Engineer: The target is a HigA family addiction module antidote protein from Parasphingorhabdus.

Target sequence: MTLASRLFTKAVGHINNGLHNVHPGDVLHYDFGIGEEIEPAEIAHDTGIEVTKINALLHREIAVDADIDLRLGRYFRLPDGYFLRMQVDYDLERMHNLEDEDLIKITPRAI

Starting minibinder: MSKYFKVFKEIAREYNRKKPNIIIRAVRFKKNGVIILGAIVIKDGEKYAKLESAEELLEENNVSEEEVREVIDDFLSEF

A model of the two together, with the target as the first chain:
């Protein structure tokens, strides 16, 4: 056990609190510096993604699709699906958090 | 952006490439005035695990990037 490990808190197993739902736009802002180190217009120019789409992502107004994922992945040297996987997890978690009764009532098909 | 968060991001990227059945997300957010750095493990569509530390705590204790990487690697080796 490293001495530094005492400065970390970990939790393992099903976690239903303490973690927040993270949209790919938040990751682009906080992890990749878009809107701080990198202007939206610069990334739009370099990736060919419309600046309005970049801004919409940063504000959680649109979802990442395959075109956006591949372009941002090339720009940031990330594997295919990096942002798509985040989008999928964000969408699923949001739907689970809504606890929609119509969704919950769905019974699996018997096979 | 702190040197510690860059370590979280690098490791998340590495593990996402190596382990296709899980997703690792590096996060940096403010909670009660404290900047938290973390790695979130998503398995089977659910938040399965997290590892967190305060950015200031790492700085105050003069923790090295290698020490941070070792702790994260040890944590992620469980998955």
């Amino acid at each position: 056990m490293t001495l530094a490990s005492r400065l970390f808190t970990k939790a393992v197993g099903h976690i239903n609190n303490g973690l927040h739902n993270v949209h790919p736009g938040d990751v682009l802002h906080y992890d990749f510096g878009i809107g701080e180190e990198i202007e939206p217009a610069e990334i739009a120019h370099d990736t060919g993604i419309e600046v309005t789409k970049i801004n919409a992502l940063l504000h959680r107004e649109i979802a990442v699709d395959a075109d956006i994922d591949l372009r941002l992945g090339r720009y940031f040297r990330l594997p295919d699906g990096y942002f798509l996987r985040m989008q999928v997890d964000y969408d699923l978690e949001r739907m689970h958090n809504l606890e929609d009764e119509d969704l919950i009532k769905i019974t699996p098909r018997a096979i | 952006m702190s040197k510690y968060f860059k370590v979280f991001k690098e490791i998340a990227r590495e593990y996402n490439r190596k382990k296709p059945n899980i997703i690792i997300r590096a996060v940096r957010f403010k909670k009660n005035g404290v900047i938290i750095l973390g790695a979130i493990v998503i398995k089977d569509g659910e938040k399965y695990a997290k590892l967190e530390s305060a950015e200031e705590l790492l700085e105050e204790n003069n923790v090295s990037e290698e020490e941070v990487r070792e702790v994260i690697d040890d944590f992620l080796s469980e998955f």

Analyst: Nothing here is measured; every structure and every effect on binding is a model's prediction.

Engineer: In which direction does L51I push predicted binding?

Analyst: Hardly anywhere, so the starting design remains the template, our best so far. In the binder's fourth strand, I51 rests against target F8 and K10. The template has no reliable binding pose for comparison, but the two side chains are similarly sized and hydrophobic.

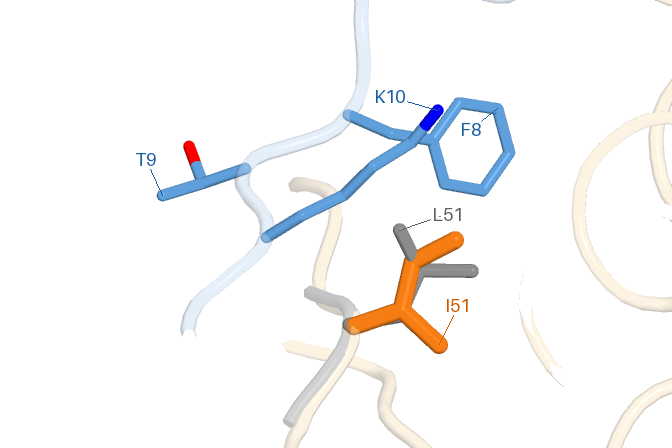
L51I near target F8, T9 and K10, with the old side chain gray, the new one orange and target residues blue. Each close-up shows one of several predicted models, with close polar atoms joined by dashes; the text counts only contacts that most of the models share.

Engineer: Does S53Q make the binder less effective at binding?

Analyst: Yes, it is predicted to be less effective and is dropped. A longer polar side chain replaces serine in the same strand, but neither version docks convincingly, so contacts cannot explain the loss.

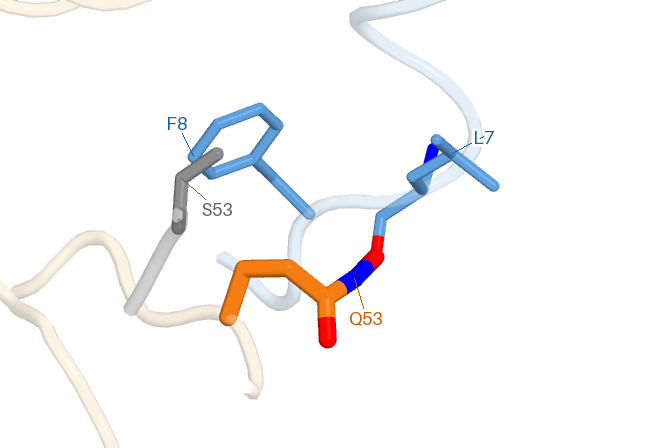
S53Q beside target L7 and F8.

Engineer: Does R13I sacrifice binding strength?

Analyst: No, predicted strength improves, and this mutant becomes the template. It settles into a pose, although I13, in the first helix, makes no consistent target contact. Removing a positive charge or adding hydrophobic surface may help indirectly.

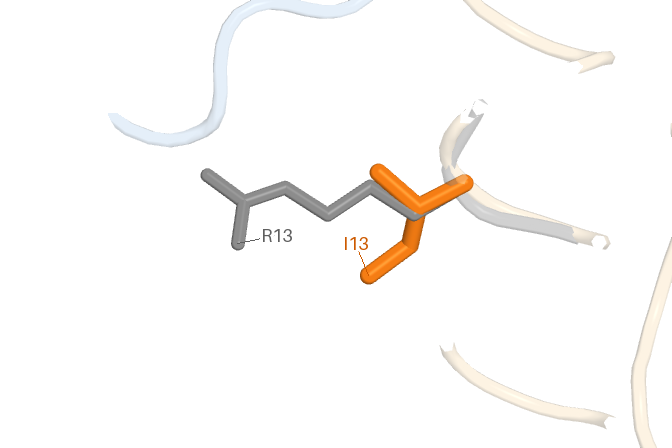
R13I, with no target residue close enough to draw.

Engineer: Which way does R17E+N61L move binding?

Analyst: Sharply downward in the prediction, with no dependable pose, so we keep the template. There, first-helix R17 lies against target R77 despite their like charges and hydrogen-bonds to the backbone of F76 and R77. Second-helix N61 touches target L7. Glutamate cannot donate those bonds, though either substitution could be responsible.

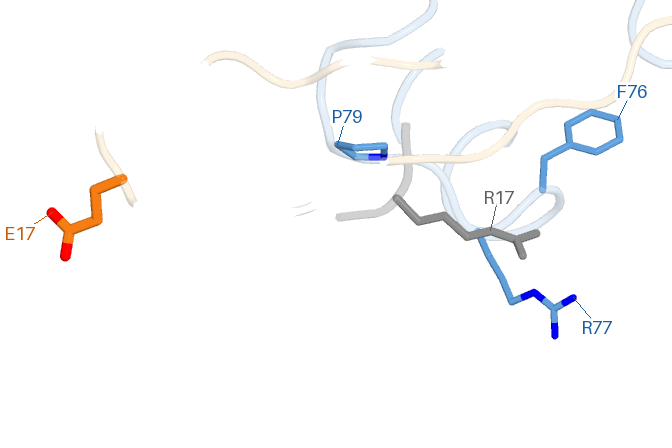
R17E near target F76, R77 and P79.

Engineer: Is I13R+N32D a less effective binder?

Analyst: Yes, the model rates it lower, and it is set aside. Neither I13 nor loop residue N32 holds a steady target contact, yet the pose becomes uncertain. That fits the earlier preference for isoleucine at 13, though aspartate may contribute.

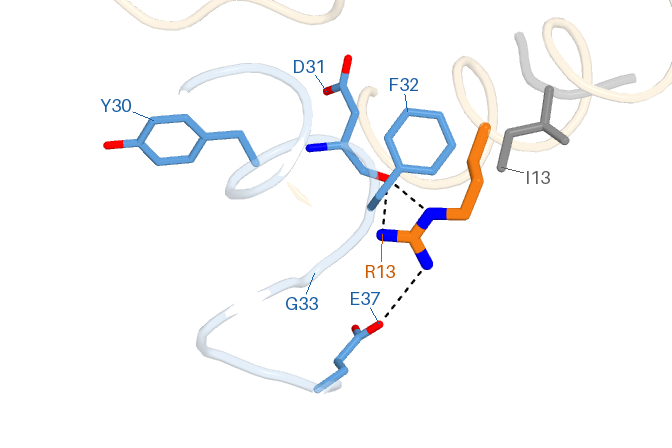
I13R with target Y30, D31, F32, G33 and E37.

Engineer: Does A26R cost binding strength?

Analyst: Yes, a great deal of predicted strength, so alanine stays. It sits in a binder loop and only grazes target D31. Arginine might seem a good partner for that acid, but no clear pose survives. Perhaps the loop cannot accommodate so large a side chain.

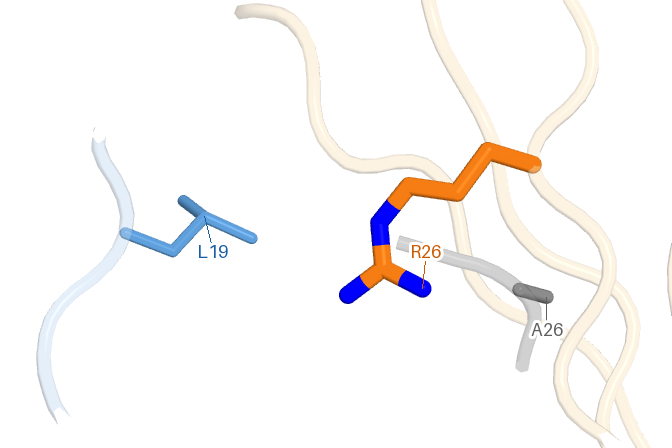
A26R with target L19.

Engineer: Where does R17G+K50Y take binding?

Analyst: Far downward, by the prediction; the pose is unresolved and the template stands. Glycine removes the side chain that reaches target F76 and R77. Fourth-strand K50 pairs backbones with target A11 and leans on A11 and I15. Tyrosine may fit poorly there, or glycine may loosen the helix.

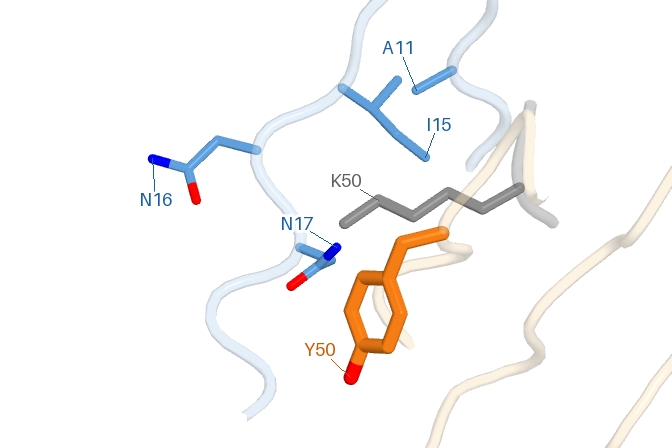
K50Y near target A11, I15, N16 and N17.

Engineer: Does R25K+E52F leave the binder less effective?

Analyst: Yes, much less in the model, and we discard it. First-strand R25 forms a salt bridge with target D31, while fourth-strand E52 pairs backbones with target T9. Lysine keeps the charge but lacks arginine's broad hydrogen-bonding tip, and phenylalanine adds bulk. With no trustworthy mutant pose, their effects cannot be separated.

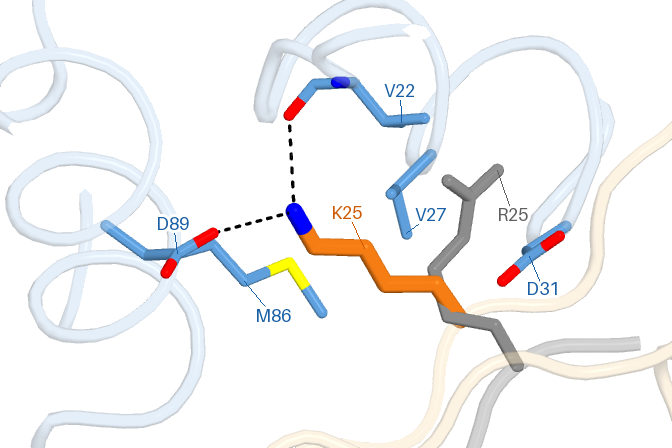
R25K among target V22, V27, D31, M86 and D89.

Engineer: Does R17I+Y48G give up strength?

Analyst: Yes, computed strength falls and docking becomes uncertain, so neither is kept. Isoleucine cannot make R17's side-chain hydrogen bonds. Fourth-strand Y48 bonds to target G13 through its backbone, which glycine retains, but the added flexibility could unsettle the strand.

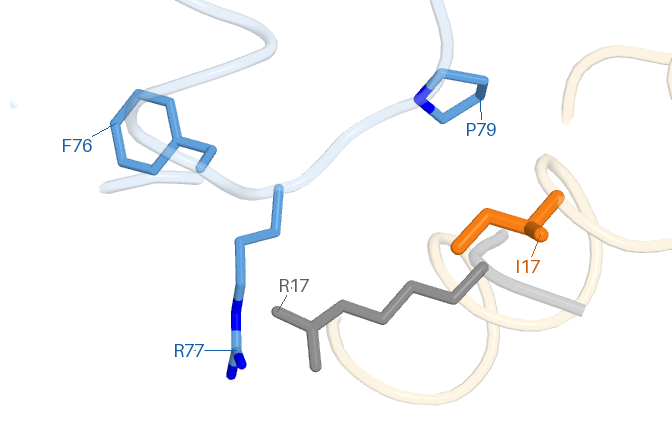
R17I near target F76, R77 and P79.

Engineer: In which direction does Y48M+E78Y push binding?

Analyst: Downward in the model, with no settled pose, so the template is unchanged. Methionine could in principle keep Y48's backbone bond to target G13. Tyrosine, however, cannot replace the salt bridge from third-helix E78 to target K10, a plausible but unproven cause.

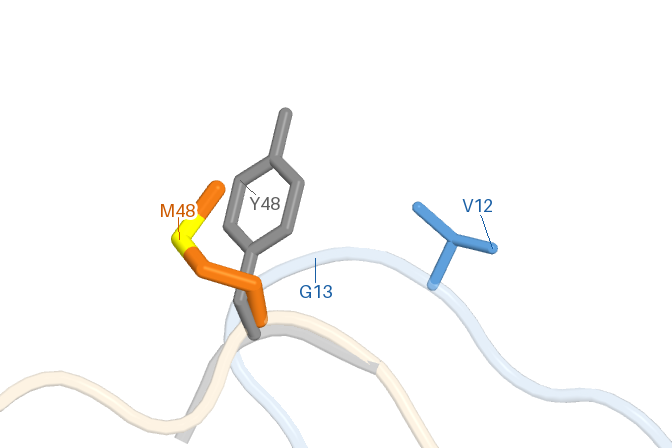
Y48M beside target V12 and G13.

Engineer: Does E52N+E67W make binding less effective?

Analyst: Yes, it is predicted to be far less effective, lacks a credible pose and is dropped. Asparagine generally suits strands poorly and might disturb E52's pairing with target T9. Third-helix E67 rests on target A4, where tryptophan may be too bulky.

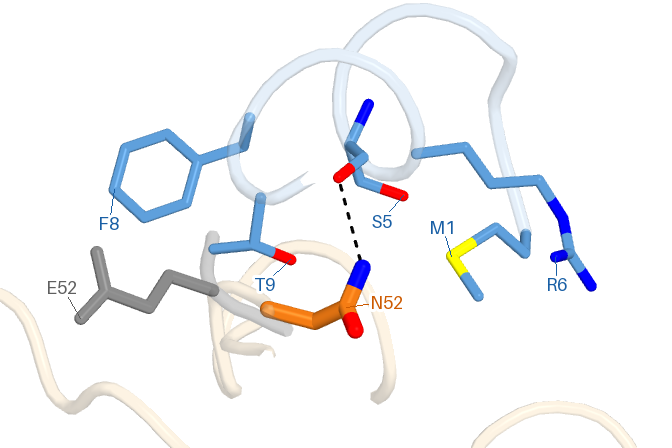
E52N near target S5, R6, F8 and T9.

Engineer: Does V27P+E52Q sacrifice strength?

Analyst: No, predicted strength rises greatly, and this is the new template. Loop residue V27 has no lasting target contact, whereas P27 sits against target D31 and may stiffen the loop. Q52 sheds a charge and keeps the backbone bond to target T9. Neither can be credited alone.

Elsewhere, binder I13 gains contact with target R77, binder N16 trades a hydrogen bond to target Y82 for contact with P79, and binder I24 makes a backbone bond to Y82. Binder R17 loses both its hydrogen bonds, so they seem dispensable here.

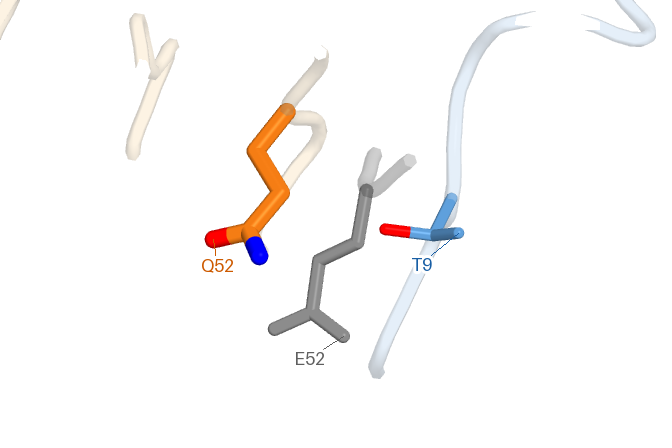
E52Q beside target T9.

Engineer: Which way does K9R+K47W shift binding?

Analyst: Upward in the prediction, and both join the template. First-helix R9 keeps lysine's hydrogen bond to the target D31 backbone and its contact with F32, and adds a salt bridge to E37. In the fourth strand, K47 merely brushes target G13, while W47 lays its large ring against target I15. Either could explain the gain.

Binder M1 also meets target E37, A49 meets target V12, and R17 regains its bond to target R77, while N16 leaves target P79.

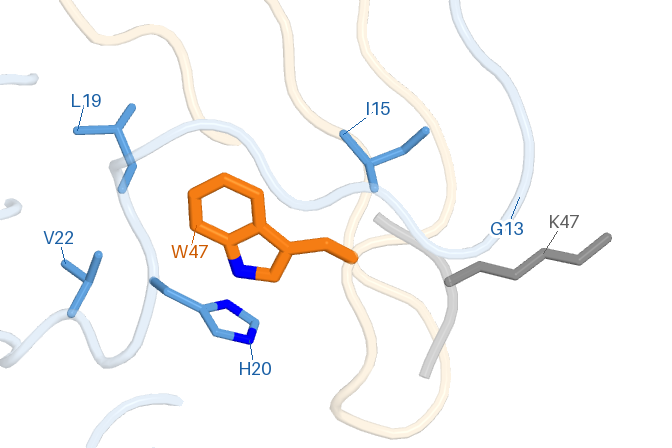
K47W near target G13, I15, L19, H20 and V22.

Engineer: Is the binder less effective with Q52M+F75L?

Analyst: Yes, far less by the prediction, so we retain the template. The pose shifts: M52 contacts target L7, F8 and A11 but loses the backbone bond to T9. Third-helix F75 lies against target K10, whereas the smaller leucine finds no steady partner.

Binder Y48 also loses its pairing with target G13, and P27 and A49 lose their contacts. New packing by binder E67 on target L3 and V71 on target L7 apparently cannot compensate for the disrupted strand pairing.

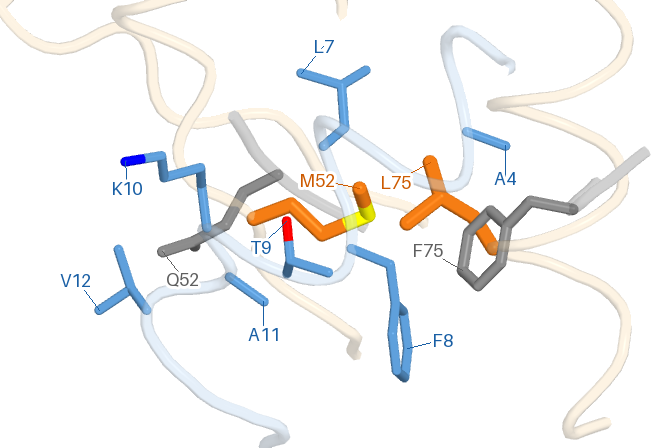
Q52M+F75L with target L7, F8, T9, K10 and A11.

Engineer: Does R25Y+L57Y sacrifice strength?

Analyst: Yes, the computed loss is large, no firm pose remains, and neither is adopted. Binder R25 lies against target V27, D31 and M86, and tyrosine cannot reproduce its salt bridge to D31. Second-helix L57 touches target L7, where a ring might crowd the fit.

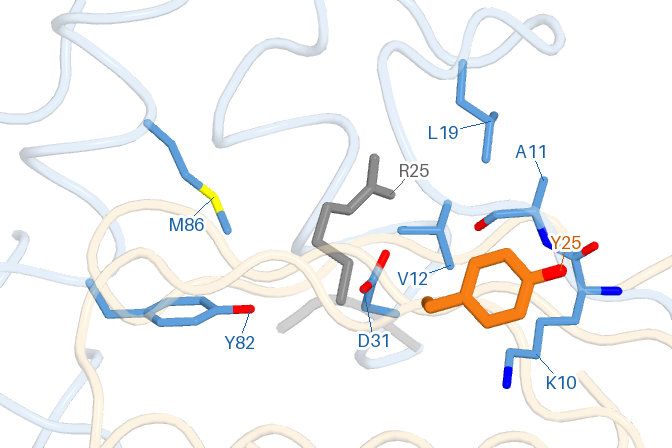
R25Y with target residues including D31, Y82 and M86.

Engineer: Where does L51I push binding on this template?

Analyst: Essentially nowhere in the prediction, so leucine stays. Both side chains rest on target F8 and K10, suggesting that either shape fits. Added contacts from binder Y48 to target G13 and F75 to target V12 bring no clear benefit.

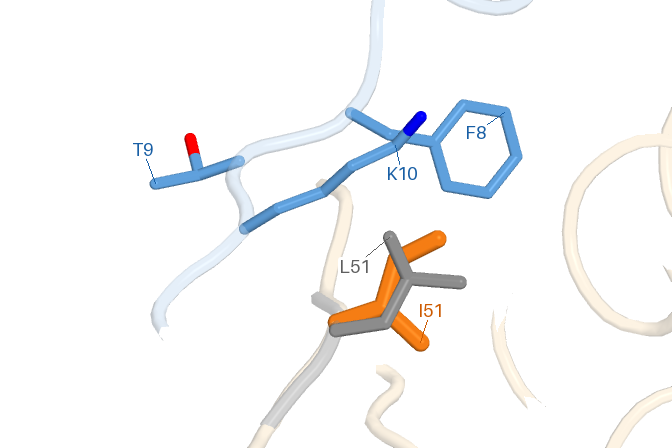
L51I beside target F8, T9 and K10.

Engineer: Which design is best overall?

Analyst: The one carrying K9R+R13I+V27P+K47W+E52Q. It is predicted to bind far better than the start, with a confidently modelled interface.

Its sequence: MSKYFKVFREIAIEYNRKKPNIIIRAPRFKKNGVIILGAIVIKDGEWYAKLQSAEELLEENNVSEEEVREVIDDFLSEF

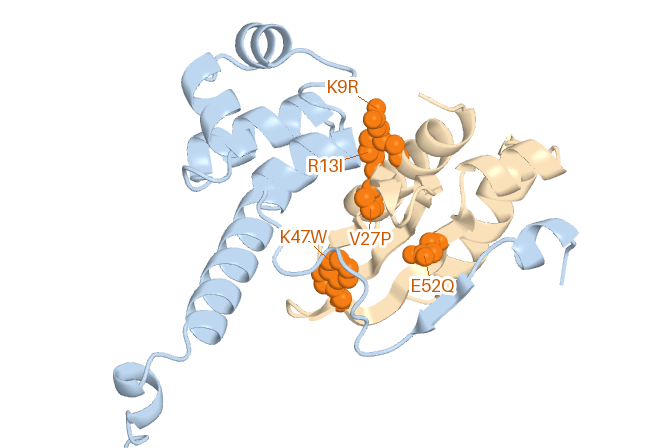
The final complex, with the target pale blue, the binder pale orange and side chains that differ from the start as orange spheres.

Engineer: What does this target want from a binder?

Analyst: The predictions favor a strand paired with the target's own, binder positions 48, 50 and 52 bonding to target G13, A11 and T9. Glutamine at 52 and tryptophan at 47, against target I15, belong to the best combination. Hydrophobic side chains surround target L7 and F8: leucine or isoleucine at binder 51, plus L57, L58, V68 and V71. Binder F75 and acidic E78 meet target K10.

Around target D31, the favored design has R25 for a salt bridge, a small residue at 26 and proline at 27, with R9 reaching target E37. Binder R28 pairs backbones with target Y30, I23 covers target Y82, R85 and M86, and I13 and R17 meet target R77.

The predictions argue most directly against arginine at binder 13 or 26 and glutamine at 53. They also discourage disrupting the paired strand, replacing R17, R25 or E78, and putting large rings at 50, 52, 57 or 67, though those warnings all come from double mutants and are less certain.